The binder, an antibody Fv, covered a stretch of β-strands and a neighboring helix on a DUF2188 domain-containing protein from Methylobacterium. This surface mixed acidic side chains and arginines with small hydrophobic patches.

Target sequence: MEASDLKDHPPFRVITFRDGQEVISEDVETEVAARTRFASAIDLCQSRDAAHSHRVELHSGGETIETWPQSGA

Starting Fv: VH: QVQLVQSGAEVKKPGSSVKVSCKASGYTTTRATTNWVRQAPGQGLEYLGIIYHLDGSANYNEKFKGRVTITADKSTSTAYMELSSLRSEDTAVYYCARNELTPDYPDNESSVWGQGTMVTVSS VL: DVVMTQSPLSLPVTLGQPASISCRSSQSLLSNTGTNSLYWFQQRPGQSPRRLIYQASNRASGVPDRFSGSGSGTDFTLKISRVEAEDVGVYYCMQSEKWSKTFGQGTKLEIK

A model of the two together, with the target as the first chain:
């Protein structure tokens, strides 16, 4: 994370929830690493067949940019 | 239960470097973090940085960026912190604190601490 | 950096009486996910820090129920309902919502 350039390169964060409660939060400096960890966090939940109770979010600059599981419409 | 054992005390001269190790024993996973924190004599706690063991990526407190390097060895469950260009004000006890990242429990921030490593910087 | 301010810095307490420690953050610690990333640590004399409270109000495993945490956003409190001799030490709050993690100055609890 580059504090001197927060506006242009906001911190990435991968957050895992269980039943709506945050259980893991990981700060990541680069988008590439963040997407790798996002995929890894999903794989961990899927290996436990836990999509019904868990959610994984990828955040950039405090904004959620990806969520697993995805809601269908 | 995870236990953390740190390397022994060190006496260093100004301008040199120190490398402190932090070995985790007991049940450990590659999905863990190790934070480094220091405490100067009679002072409070100061955060240095973190390493994610899964991919070896590290983030540093900006105050120490350029002087601190945090690494890990997955095969030995050991994290390392190296501080370069030592000054007398770097005299402190250096702690590691580890957390196992699990989707099962929210109790996953700085949950286990090492015993501390005294680093004395003097001529 | 997020500045964490503890009050009081020195807290003499009579055994068996309650104690309360305030921690104020210069920025909100309430994430957009509804979590307050505020932690309390105890450091007994000559020992490593020990985590007491995670996410503002949850007691860590093995922490006696006389310890409780509360608060949200910028104002947080650690309470000890009945101080015991083993509670002597320095208490720190820490935020992990904003990069980089920062600690309060510490509150020294002592028996008077």
């Amino acid at each position: 994370m580059e504090a001197s350039d927060l506006k242009d390169h906001p911190p990435f964060r991968v957050i895992t929830f269980r039943d709506g409660q945050e259980v893991i939060s990981e700060d990541v400096e680069t988008e590439v690493a963040a997407r790798t960890r996002f995929a890894s966090a999903i794989d961990l939940c899927q290996s436990r067949d836990a999509a019904h109770s868990h959610r994984v979010e990828l955040h950039s600059g405090g904004e959620t940019i990806e969520t697993w599981p995805q809601s269908g419409a | 239960q995870v236990q953390l054992v740190q390397s022994g005390a060190e006496v260093k001269k100004p301008g040199s470097s120190v490398k402190v190790s932090c070995k985790a024993s007991g049940y450990t996973t590659t999905r863990a973090t190790t934070n480094w924190v220091r405490q100067a004599p009679g002072q409070g706690l100061e955060y240095l940085g973190i390493i994610y063991h899964l991919d070896g990526s590290a983030n540093y407190n900006e105050k120490f960026k350029g002087r601190v390097t945090i690494t890990a060895d997955k095969s030995t469950s050991t994290a390392y912190m190296e501080l370069s260009s030592l000054r007398s004000e770097d005299t402190a006890v250096y702690y590691c604190a580890r957390n196992e990242l699990t989707p099962d429990y929210p109790d996953n921030e700085s949950s286990v601490w090492g015993q501390g490593t005294m680093v004395t910087v003097s001529s | 950096d997020v500045v964490m301010t503890q009050s009081p810095l020195s807290l003499p307490v009579t055994l068996g009486q309650p104690a309360s420690i305030s921690c104020r953050s210069s920025q909100s610690l309430l994430s957009n996910t509804g979590t307050n990333s505020l932690y309390w640590f105890q450091q007994r004399p000559g020992q490593s820090p020990r985590r007491l409270i995670y996410q503002a109000s949850n007691r860590a495993s093995g922490v006696p129920d006389r310890f409780s945490g509360s608060g949200s956003g910028t104002d947080f409190t650690l309470k000890i309902s009945r101080v015991e001799a083993e509670d002597v030490g320095v208490y720190y709050c820490m935020q992990s919502e904003k990069w980089s993690k920062t600690f309060g100055q510490g509150t020294k609890l002592e028996i008077k």

Every structure and binding outcome described here came from computation, not from experiment. Binder residues are marked HC (heavy chain) or LC (light chain), and unmarked residues belong to the target. Numbering runs sequentially along each chain, without an antibody scheme. Each round altered the template, meaning the best design up to that point.

## Round 1: LC S37R

LC Ser37, in CDR-L1, had no stable contact with the target. The S37R mutant looked like an improvement in the predictions and became the template. The arginine formed a salt bridge with Glu22 and a hydrogen bond to Ser25, which probably outweighed the cost of lying against the like-charged Arg13.

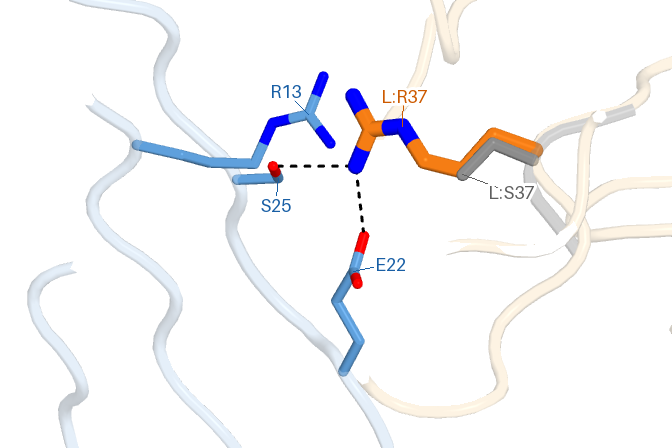
LC S37R is shown with Arg13, Glu22 and Ser25, with the old side chain gray, the new one orange and target residues blue. The close-ups each come from a single predicted structure, whose polar contacts are dashed; a bond that most other predictions lack is treated as absent in the text.

## Round 2: HC N59D

HC Asn59, in CDR-H2, rested against Glu29. N59D was expected to weaken the complex greatly and was dropped. The variant could not be placed reliably on the target, but repulsion between the new carboxylate and Glu29 was a plausible cause.

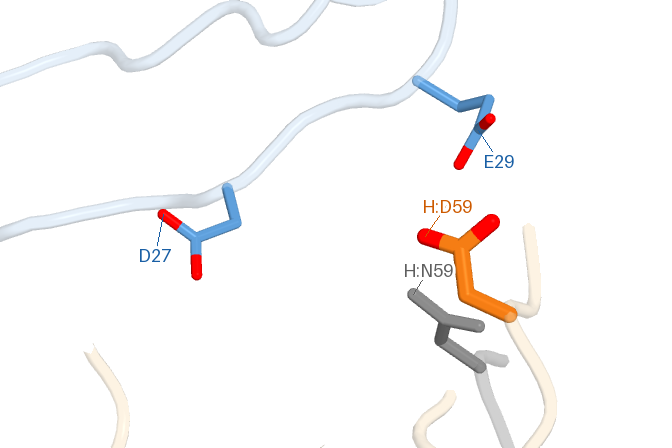
HC N59D is shown with Asp27 and Glu29.

## Round 3: LC T33M

LC Thr33, in CDR-L1, lay against Phe17. In the presence of T33M, predicted binding was sharply diminished, and the threonine stayed. No dependable bound structure emerged, so there were no contacts to explain the loss.

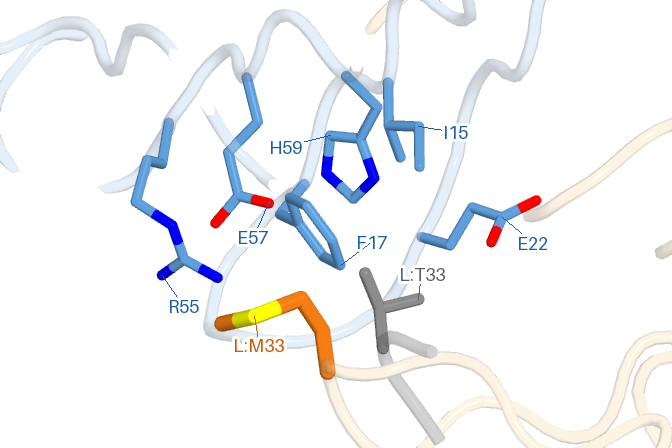
LC T33M is shown with Ile15, Phe17, Glu22 and Glu57.

## Round 4: HC P103Y

HC Pro103, in CDR-H3, touched Leu44 and Arg48 on the helix, and its backbone hydrogen-bonded to His54. In the P103Y variant, modelled recognition was poorer than in the template, which was retained. Tyrosine kept those contacts, added packing against His54 and hydrogen-bonded to Arg48, but HC Arg31 lost contact with Leu44. The rigid ring may have been too bulky to fit without disturbing its neighbors.

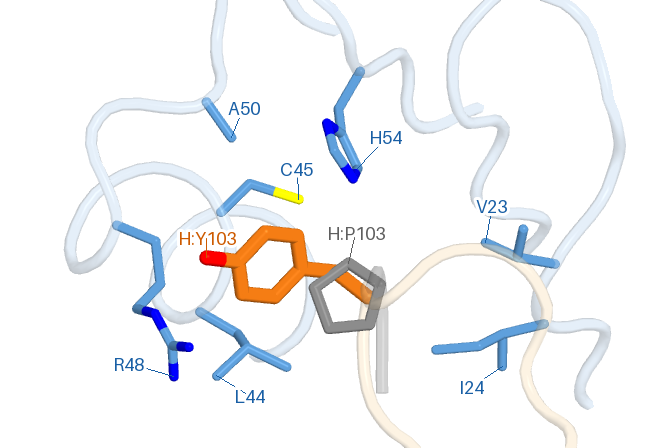
HC P103Y is shown with Leu44, Cys45, Arg48 and His54.

## Round 5: HC R31N/LC T33R

HC Arg31, in CDR-H1, lay across Ser40 and Leu44, while LC Thr33 touched Phe17. The paired swaps roughly matched the template in computed standing and were not adopted. LC Arg33 kept the Phe17 contact and formed a salt bridge with Glu57. However, HC Asn31 only grazed Leu44, and LC Asn32 lost its hydrogen bond to the Gly62 backbone. Gains and losses may have cancelled.

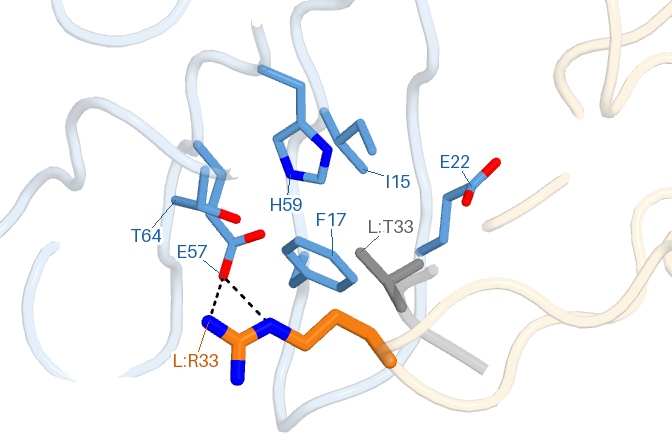
LC T33R is shown with Phe17, Glu22 and Glu57.

## Round 6: HC R31H/D55Y

HC Arg31 contacted Ser40 and Leu44, and HC Asp55, in CDR-H2, formed a salt bridge with Arg37. The double mutant looked like a wash in the model and was set aside. HC His31 merely brushed Glu26, and HC Tyr55 replaced the salt bridge with packing against Arg37. HC Tyr52 lost its Arg37 contact, and HC Leu101 its Glu26 contact. The new tyrosine may have partly compensated.

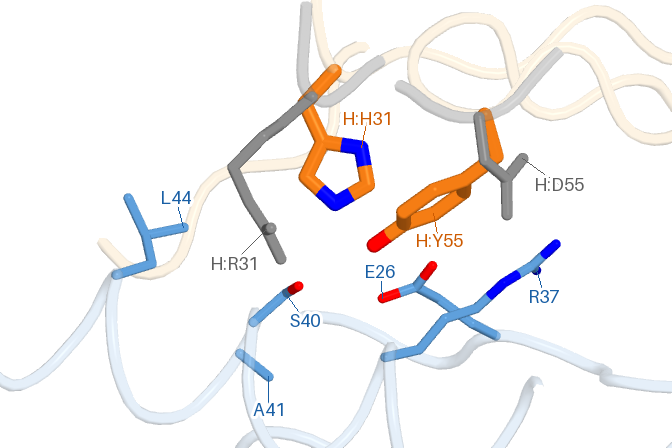
HC R31H/D55Y is shown with Glu26, Arg37, Ser40 and Leu44.

## Round 7: HC Y105N/LC N32S

HC Tyr105, in CDR-H3, scarcely reached Val23, whereas LC Asn32, in CDR-L1, hydrogen-bonded to His59 and the Gly62 backbone. The pair was expected to weaken the complex and was discarded. HC Asn105 remained marginal, and LC Ser32 made neither hydrogen bond. Serine's shorter reach was a likely contributor, although the swaps were not tested separately.

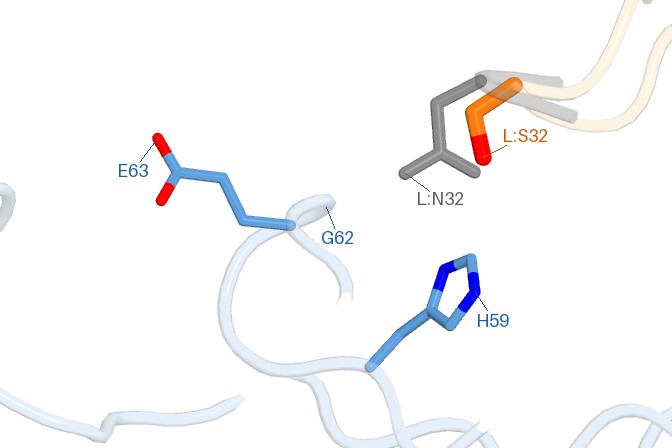
LC N32S is shown with His59, Gly62 and Glu63.

## Round 8: HC R31Y

HC Arg31, beside Ser40 and Leu44, was next changed alone. With R31Y present, predicted binding appeared essentially unaffected, and the template stood. Tyrosine retained only the Leu44 contact, suggesting that this position depended little on a positive charge.

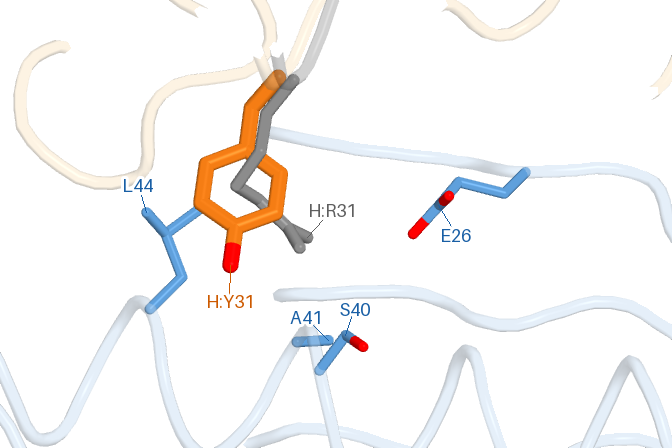
HC R31Y is shown with Glu26, Ser40, Ala41 and Leu44.

## Round 9: HC Y52L

HC Tyr52, in CDR-H2, packed against Arg37. In the Y52L variant, computed recognition was far poorer than in the template, and the swap was rejected. The modelling gave no trustworthy arrangement of the complex. A flat aromatic ring can support an arginine's guanidinium group in a way that branched leucine cannot, which may have mattered here.

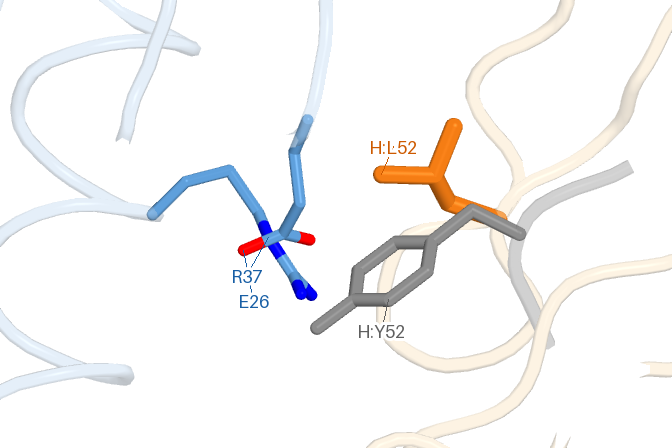
HC Y52L is shown with Glu26 and Arg37.

## Round 10: HC T33Y/LC K98Y

Neither HC Thr33, in CDR-H1, nor LC Lys98, in CDR-L3, engaged the target consistently. Together the swaps outperformed the template in the predictions, and both were carried forward.

HC Tyr33 packed against Glu26 and hydrogen-bonded to both Glu26 and Arg37. LC Tyr98 settled against Asp8 and His9, while its neighbor LC Trp99 gained a backbone-to-backbone hydrogen bond with Asp8 and contacts with Pro10 and Pro11. Putting two idle positions to work probably enlarged the interface, though the share due to each was unknown.

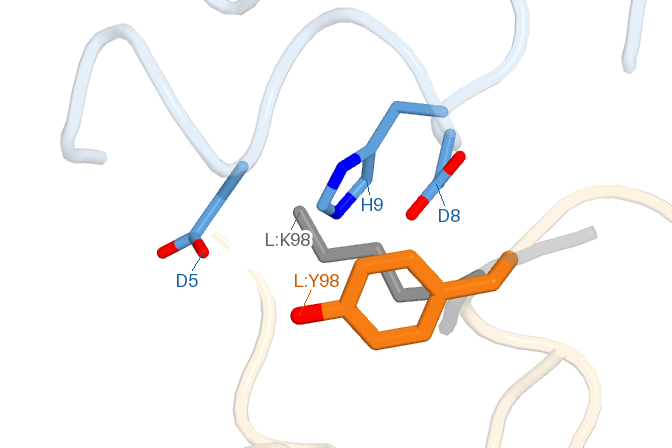
LC K98Y is shown with Asp5, Asp8 and His9.

## Round 11: HC P103L

HC Pro103 still touched Leu44 and Arg48 and made its backbone bond to His54. The P103L mutant looked like a step forward in the model and became the template. Leucine preserved that bond and packed among Leu44, Cys45, Arg48 and His54. Elsewhere, LC Thr33 gained contact with Ile15, and HC Asp104 lost its salt bridge to Arg48. An aliphatic side chain apparently filled this patch better than proline, without tyrosine's bulk.

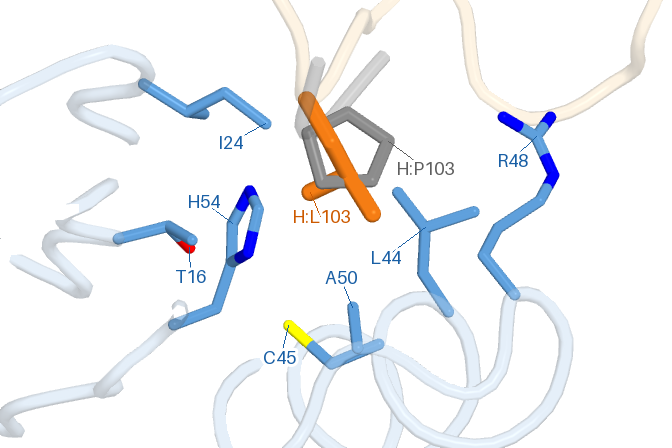
HC P103L is shown with Ile24, Leu44, Cys45, Arg48 and His54.

## Round 12: HC Y33T/LC Y98R

HC Tyr33 linked Glu26 and Arg37, and LC Tyr98 covered Asp8 and His9. Replacing both was expected to weaken the complex severely, so the tyrosines stayed. Neither new residue held a lasting contact. Hydrogen bonds from HC Asn59 to Glu29 and from LC Thr33 to Glu22 also disappeared, and new contacts by HC Tyr52 and HC Leu101 seemingly could not compensate.

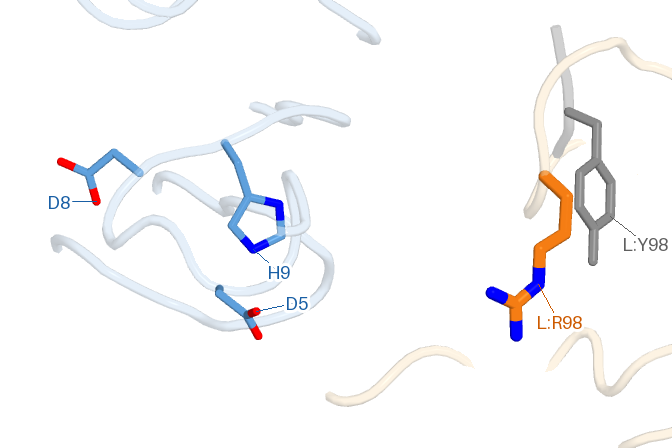
LC Y98R is shown with Asp5, Asp8 and His9.

## Round 13: LC Y98R/W99L

LC Tyr98 lay on Asp8 and His9, while LC Trp99 bonded to the Asp8 backbone and spanned Pro10, Pro11, Asp27, Val28 and Glu29. In the presence of both swaps, modelled binding appeared diminished, and neither was kept. LC Arg98 found no stable partner, and LC Leu99 reached only Asp27 and Glu29. LC Glu97 also lost its hydrogen bond to His9. The aromatic pair had probably helped hold the target's N-terminal loop.

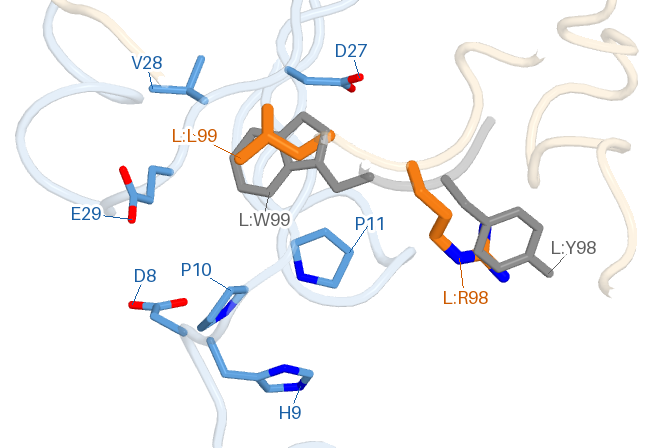
LC Y98R/W99L is shown with Asp8, His9, Pro10, Pro11, Asp27 and Glu29.

## Round 14: HC L103V/LC S96Y

HC Leu103 sat among Leu44, Cys45, Arg48 and His54, while LC Ser96, in CDR-L3, only skimmed Arg13 and Asp27. This set was predicted to roughly match the template and was not adopted. HC Val103 kept the packing but lost the backbone bond to His54, and LC Tyr96 remained peripheral. Elsewhere, salt bridges formed with Arg48 and Asp27 as hydrogen bonds to Ser40 and Glu29 vanished. A smaller aliphatic residue seemed adequate, at least in this pairing.

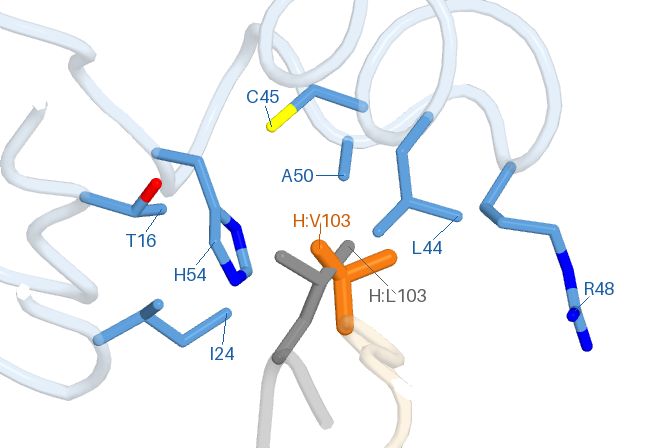
HC L103V is shown with Leu44, Cys45, Arg48 and His54.

## Round 15: HC Y52D

HC Tyr52 still leaned on Arg37. In the Y52D variant, predicted recognition fell far below that of the template, so tyrosine was retained. Aspartate touched Arg37 and even formed a salt bridge with it, but CDR-H3 exchanged several contacts, losing the HC Leu103 bond to His54 and the HC Pro106 packing against Val23. Taken with Y52L, this suggested that the tyrosine ring mattered more than a complementary charge.

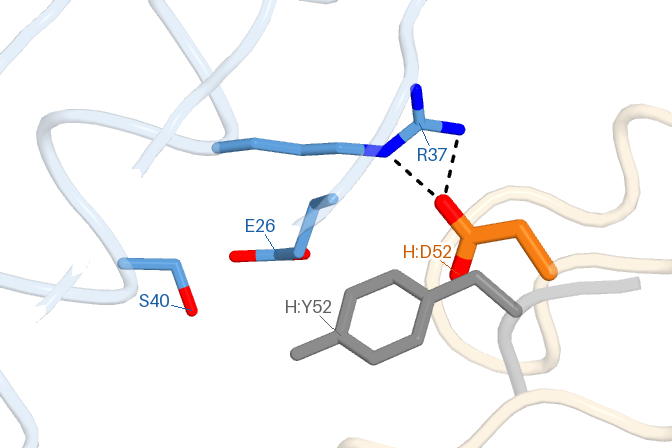
HC Y52D is shown with Glu26, Arg37 and Ser40.

## Round 16: LC R37H

LC Arg37 paired with Glu22 and hydrogen-bonded to Ser25, close to the positive Arg13. The R37H mutant looked about even in the predictions, and arginine stayed. Histidine packed against Glu22 and hydrogen-bonded to it. HC Tyr105 gained contacts with Arg18, Gln21 and Val23, while HC Asp104, HC Pro106 and LC Thr33 lost others. Reaching Glu22 may have mattered more than carrying a full charge.

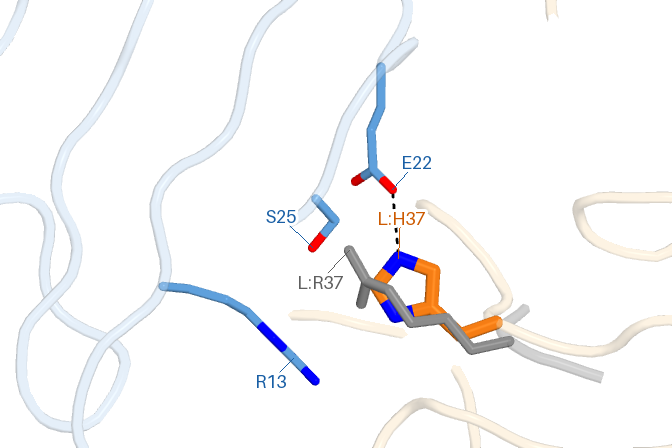
LC R37H is shown with Arg13, Glu22 and Ser25.

## Round 17: LC S96A

LC Ser96 made only glancing contact with Arg13 and Asp27. S96A was expected to leave the complex essentially unchanged and was not taken up. Alanine was equally peripheral, implying that the hydroxyl contributed little.

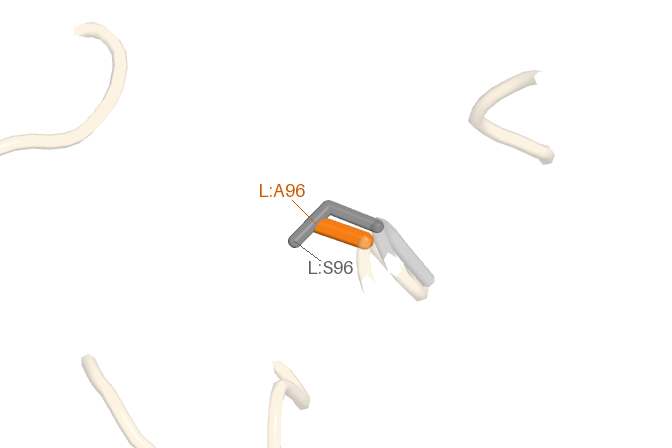
LC S96A is shown with no target residue near enough to draw.

## Round 18: LC S96R

The same LC serine, on the fringe of Arg13 and Asp27, was swapped for arginine. In computed standing the variant about equalled the template, which remained in place. Arginine formed a salt bridge with Asp27 and a hydrogen bond to the Ser25 backbone. The contacts did not explain why these additions brought no gain.

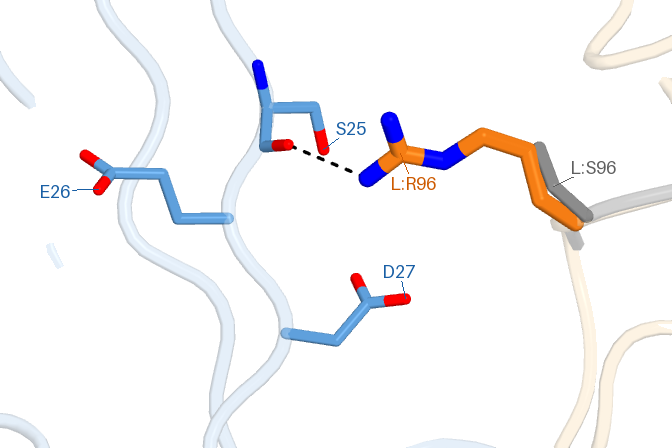
LC S96R is shown with Ser25, Glu26 and Asp27.

## The final design

The best design was the template from round 11, carrying HC T33Y/P103L and LC S37R/K98Y. It was predicted to bind far better than the starting Fv, and its interface was modelled with confidence.

Final Fv: VH: QVQLVQSGAEVKKPGSSVKVSCKASGYTTTRAYTNWVRQAPGQGLEYLGIIYHLDGSANYNEKFKGRVTITADKSTSTAYMELSSLRSEDTAVYYCARNELTLDYPDNESSVWGQGTMVTVSS VL: DVVMTQSPLSLPVTLGQPASISCRSSQSLLSNTGTNRLYWFQQRPGQSPRRLIYQASNRASGVPDRFSGSGSGTDFTLKISRVEAEDVGVYYCMQSEYWSKTFGQGTKLEIK

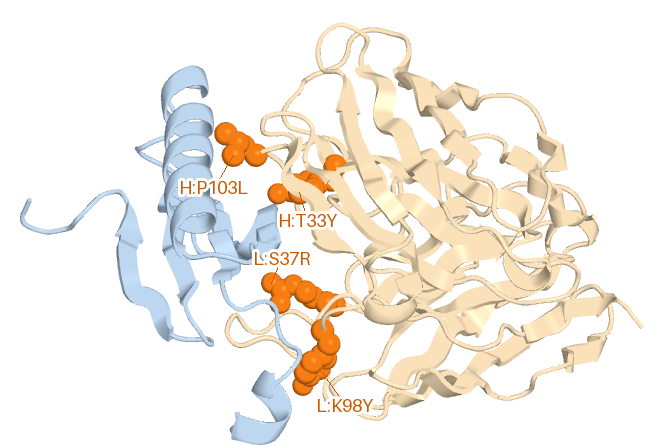
The final complex is shown with the target pale blue, the binder pale orange and side chains that differ from the start as orange spheres.

## What the target wanted from a binder

The predictions favored aromatic side chains in two regions: tyrosines at HC 33 and HC 52 around Glu26 and Arg37, and LC Tyr98 with LC Trp99 along the N-terminal loop. Of these, only HC 52 was tested alone. They also favored an aliphatic residue at HC 103, with leucine best supported, and a polar residue at LC 37 long enough to reach Glu22. HC Asn59, LC Asn32 and LC Thr33 supplied supporting hydrogen bonds, while HC 31 and LC 96 tolerated varied chemistry.

The models disfavored leucine or aspartate at HC 52, aspartate at HC 59 beside Glu29, methionine at LC 33 and tyrosine at HC 103. An added salt bridge was no guarantee of better predicted binding, and the favored designs extended the interface while keeping its aromatic packing intact.